User: The target is a CCL2-like lectin domain-containing protein from Crepidotus variabilis, possibly just one domain of it.

Target sequence: MSKPTAGRYVIYSRVLSSTGQKLSLTYSGNQNEGLTITPLANTPKQMWVIKDSSSTTSYISPYTSSGDEVGWGAGPVVLPPGGYVWTLRGGDWGYTIQDGAKTAYWSVGNAAVNTKVSIGKDNGTLSRWIFEKA

Starting minibinder: MKLSRKELERRARPIVRQVARELFEGRMPAIKHGSVPPEKIPPGYYDRAFFMREKMRKYPGFFRKVGIRRLKKELAQ

Where do they meet?

Advisor: The site comprises the target's strand residues Y59, W72, L79 and W86, plus loops spanning N30 to E33, P80 to V85 and D99 to T103. The binder's first helix and following loop cover target W72 and Y84, while its third helix lies near target Q31. Every structure and binding effect here is computed rather than measured.

User: What does S35Q do in the binder?

Advisor: It gives a large predicted loss. This loop serine touches target W72 and hydrogen-bonds to the backbone of V85 and G100. Glutamine reaches target W86 and D99 but gives up the G100 bond, and binder L23, R27 and A30 lose contacts. The longer side chain probably displaces the first helix.

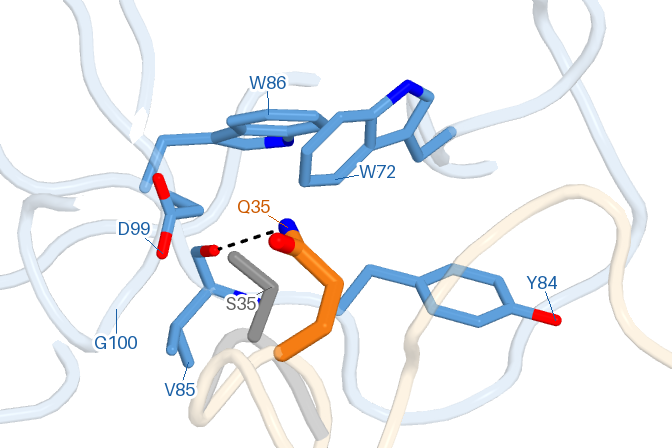
S35Q near target W72, V85, W86, D99 and G100, with the old side chain gray, the new one orange and target residues blue. Each close-up shows one of several predicted models, with close polar atoms joined by dashes; a bond that most other predictions lack is treated as absent in the text.

User: And R27Y, in the first helix?

Advisor: That is a predicted gain, making this mutant the best design so far. Arginine offers a hydrogen bond to the backbone of target G82. Tyrosine keeps it and also rests against target G82 and Y84, so the added ring contact probably helps.

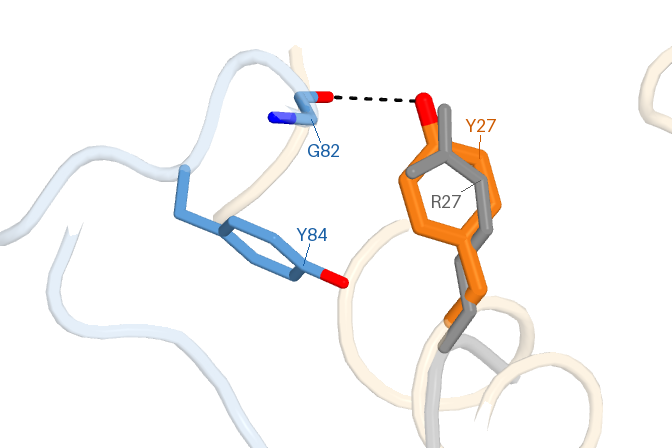
R27Y beside target G82 and Y84.

User: With Y27 in place, how does F62L fare?

Advisor: The predicted loss is large. From the third helix, phenylalanine covers target Q31, N32, L79 and P80, whereas leucine reaches only Q31 and P80. Binder R69 also loses its hydrogen bond to target Q31 and its salt bridge with E33, so the disturbance seems to spread along the helix.

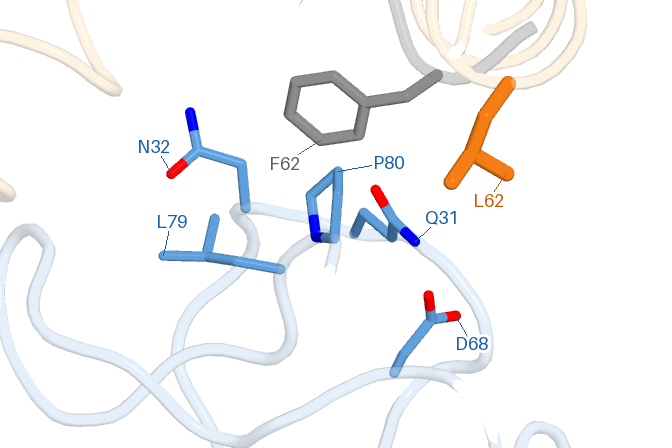
F62L with target Q31, N32, L79 and P80.

User: What about H33D?

Advisor: A large predicted loss follows. This first-helix histidine lies against target W72 and D99 and hydrogen-bonds to T103. Aspartate keeps the backbone bonds to target G100 and A101 but loses W72 and T103. It also puts a negative charge beside D99, which likely repels it.

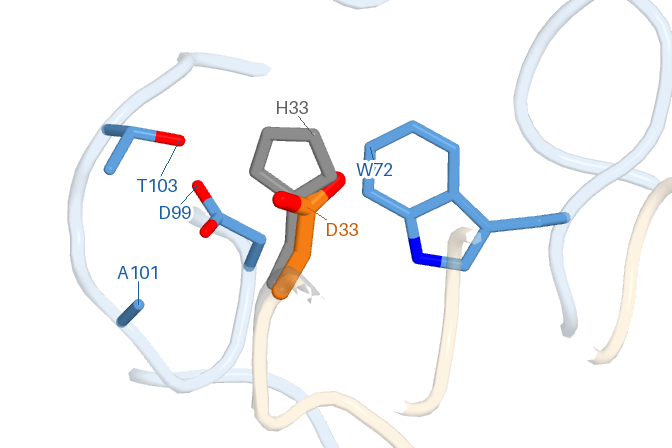
H33D among target W72, D99, A101 and T103.

User: What happens with Y59L, at the binder's own Y59?

Advisor: It brings a large predicted loss, and the mutant cannot be placed reliably on the target. The loop tyrosine sits against target P80 and P81. Aromatic rings pair well with prolines, which may matter here, but leucine's contacts are unknown.

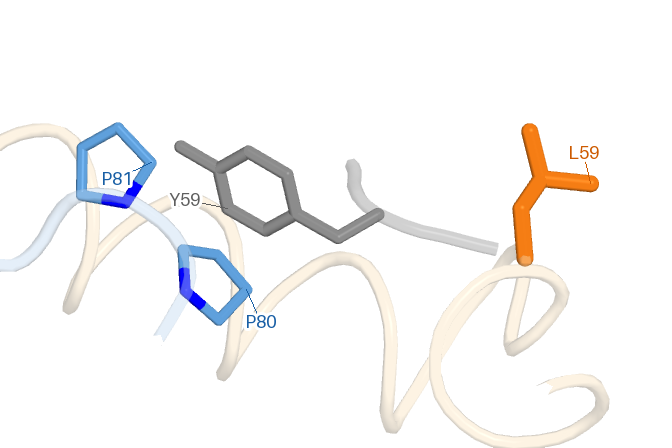
Y59L laid onto the earlier design's pose, near target P80 and P81.

User: What if position 62 turns polar, with F62N?

Advisor: Predicted binding is about unchanged, so F62 stays. Asparagine leaves target N32 and L79 but hydrogen-bonds to Q31 and D68. Elsewhere, binder P29 and V66 gain contacts while Y27 and K40 lose some. The new polar bonds may compensate for the missing ring.

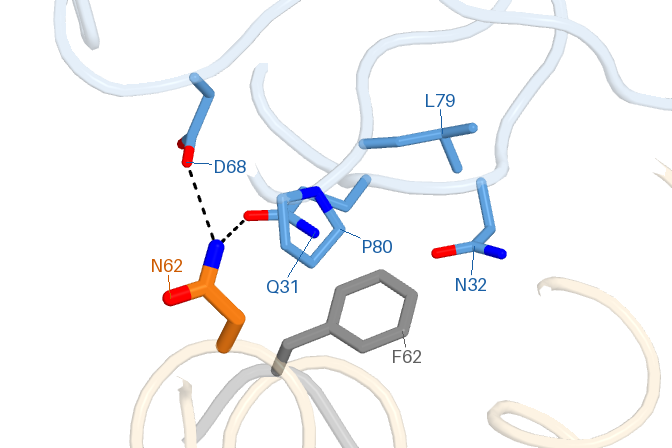
F62N with target Q31, N32, D68, L79 and P80.

User: How does V36A compare?

Advisor: It shows a large predicted loss. The loop valine nestles against target G83 and Y84, while alanine only grazes G82 and G83. Binder K40 also loses target Y59 and G83, suggesting that valine's bulk helps seat the loop.

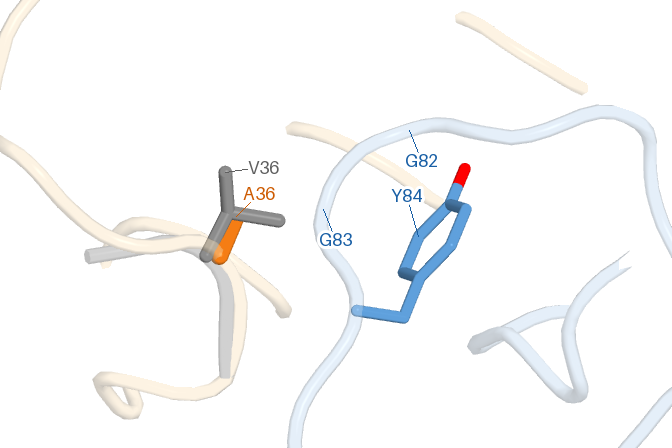
V36A near target G82, G83 and Y84.

User: And A30L?

Advisor: This substitution carries a large predicted loss. Both side chains reach target W72 and Y84 from the first helix. With leucine, however, binder S35 loses its W72 contact and a bond to target V85, and binder K40 loses its bond to target Y59. The extra bulk probably pushes the neighboring loop away.

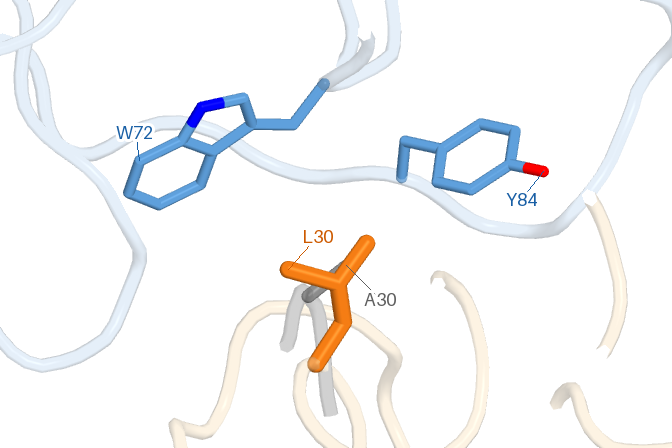
A30L against target W72 and Y84.

User: What does V66L do in the third helix?

Advisor: Little changes in predicted binding, and it is not kept. Valine skims target Q31 and N32, while leucine settles against N32. Binder P29 and R69 gain contacts, but F62 leaves target L79 and R69 loses its E33 salt bridge. These changes may cancel.

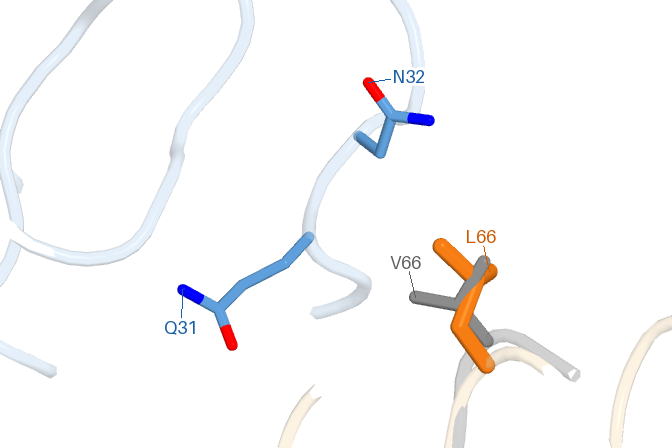
V66L near target Q31 and N32.

User: How about F62Y?

Advisor: The prediction is level, so phenylalanine remains. Tyrosine retains target Q31, N32 and P80 but not L79, and binder Y27 and K40 each slip a little. A similar ring seems tolerated, with no evident benefit from the hydroxyl.

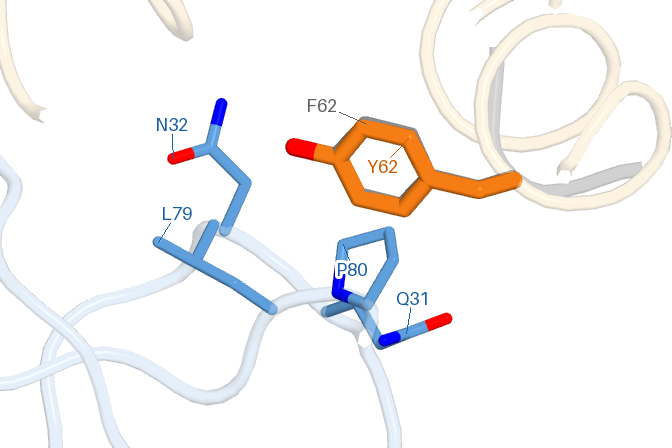
F62Y with target Q31, N32, L79 and P80.

User: What comes of Y27F?

Advisor: There is no clear predicted gain or loss, and Y27 stays. Phenylalanine keeps target Y84 but loses G82, hydrogen bond included. Binder K73 gains a salt bridge with target E33, while K40 leaves G83. The ring on Y84 probably matters more than the hydroxyl.

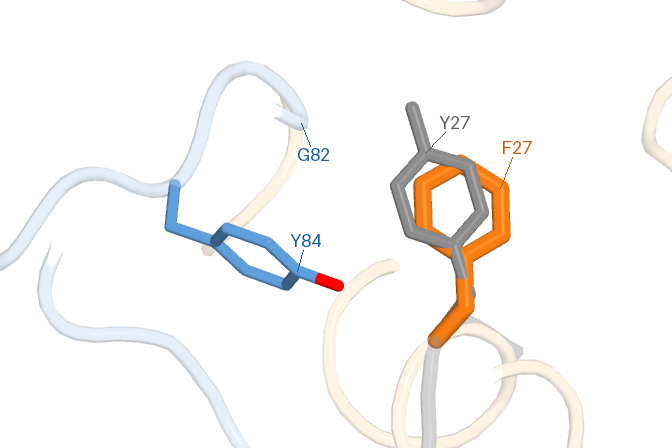
Y27F beside target G82 and Y84.

User: And V19I?

Advisor: It is neutral in the predictions and is left behind. Either side chain only brushes target N32 from the first helix, so the extra carbon apparently finds little to do.

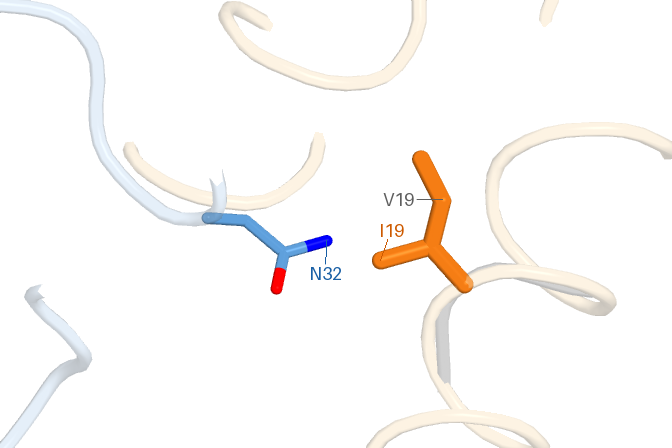
V19I near target N32.

User: What does A30Q do?

Advisor: The result is a predicted loss. Glutamine keeps alanine's contacts with target W72 and Y84 and adds a hydrogen bond to the W72 backbone. Yet binder S35 loses W72, as it does with leucine here, and Y27 loses target G82. Crowding again seems the likely cause.

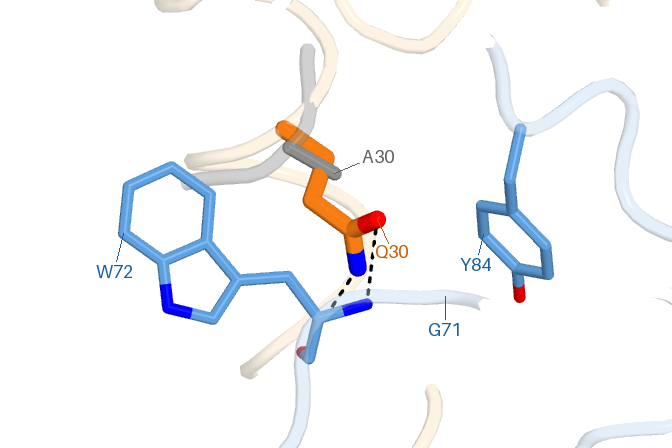
A30Q with target G71, W72 and Y84.

User: How does P29I fare?

Advisor: It gives a predicted gain and becomes the best design so far, alongside Y27. This first-helix proline has no consistent target contact, whereas isoleucine leans on target W72. Binder H33 gains a hydrogen bond to target D99, though Y27 loses its G82 bond and K40 its G83 contact. Covering the tryptophan probably helps, and removing proline may also steady the helix.

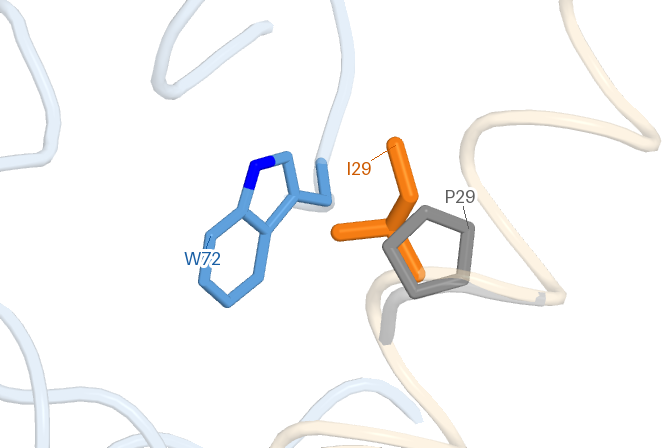
P29I beside target W72.

User: On that design, what about L23V?

Advisor: Predicted binding holds steady, and L23 is retained. Leucine meets target L79 from the first helix, while the shorter valine only just reaches L79 and Y84. That contact seems to contribute little.

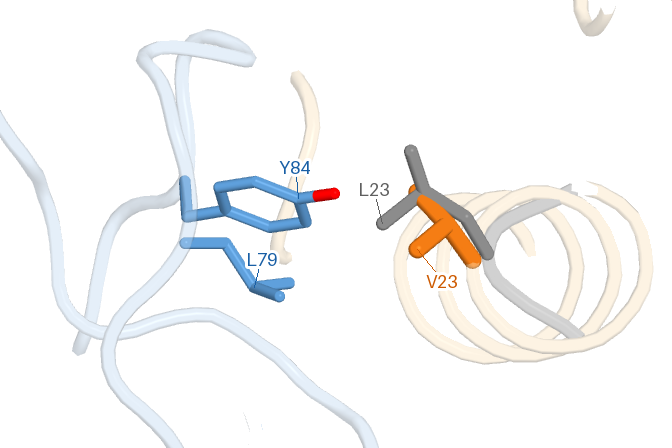
L23V near target L79 and Y84.

User: And S35N?

Advisor: That is a predicted loss. Asparagine preserves serine's bonds to target V85 and G100 and adds contacts with W86 and D99, but binder A30 comes off target W72. Glutamine does that too, so limited room is a better explanation than missing hydrogen bonds.

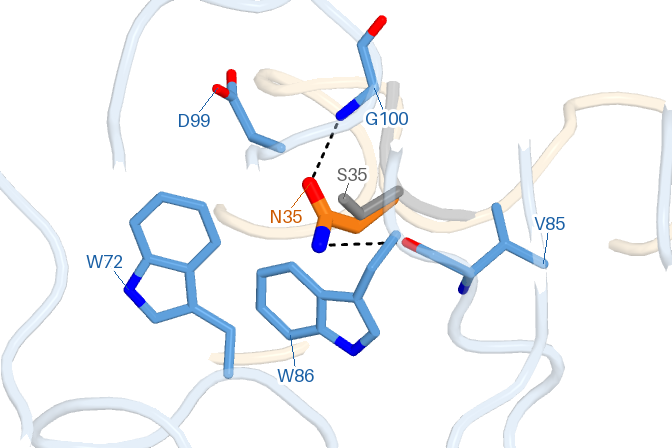
S35N among target W72, V85, W86, D99 and G100.

User: What does F62L do with I29 present?

Advisor: It again gives a predicted loss, though a smaller one. Leucine misses target N32 and L79, and binder Y59 leaves target P81. Binder R69 gains a bond to target N30 but loses the one to Q31. That Q31 bond survives with asparagine or tyrosine at 62, so it may help explain why leucine fares worse.

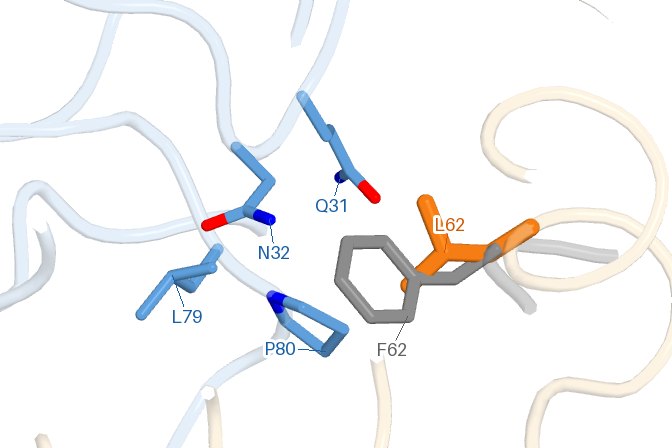
F62L with target Q31, N32, L79 and P80.

User: How about V36S?

Advisor: A predicted loss results. Valine rests on target Y84, while serine makes only glancing contact with G82, G83 and Y84. Like alanine, it is probably too small to fill the space.

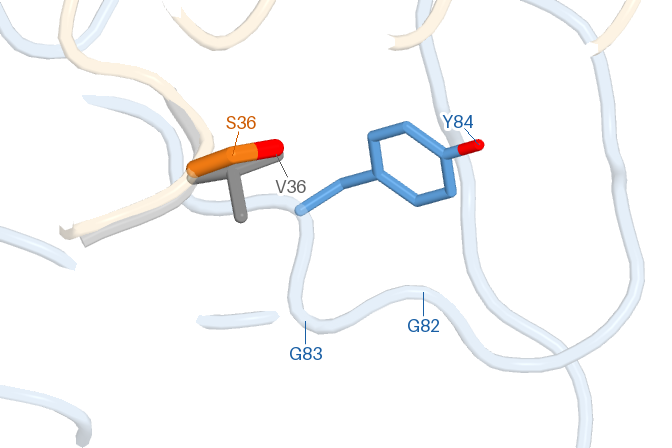
V36S near target G82, G83 and Y84.

User: Which design is best overall?

Advisor: The one carrying R27Y and P29I. It shows a large predicted gain over the start, and its interface is modelled with confidence.

Final sequence: MKLSRKELERRARPIVRQVARELFEGYMIAIKHGSVPPEKIPPGYYDRAFFMREKMRKYPGFFRKVGIRRLKKELAQ

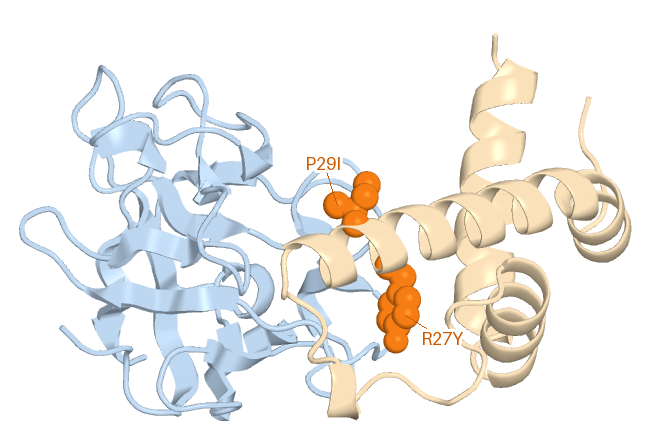
The whole final complex, with the target pale blue, the binder pale orange and side chains that differ from the start as orange spheres.

User: What does this target want from a binder?

Advisor: The predictions favor nonpolar cover for target W72 and Y84: an aromatic ring at binder position 27, isoleucine at 29 and valine at 36. Between them, they favor small side chains, alanine at 30 and serine at 35, where larger ones add bulk or contacts but seem to unseat their neighbors. Histidine suits binder position 33, touching target W72 and bonding to D99 and T103.

Across the site, the predictions favor keeping binder Y59 against target P80 and P81. Binder position 62 accepts phenylalanine, tyrosine or asparagine near target Q31, while 19, 23 and 66 tolerate the conservative substitutions tried. What they disfavor is a negative charge beside target D99, extra bulk at binder 30 or 35, a smaller side chain at 36, and leucine at 59 or 62.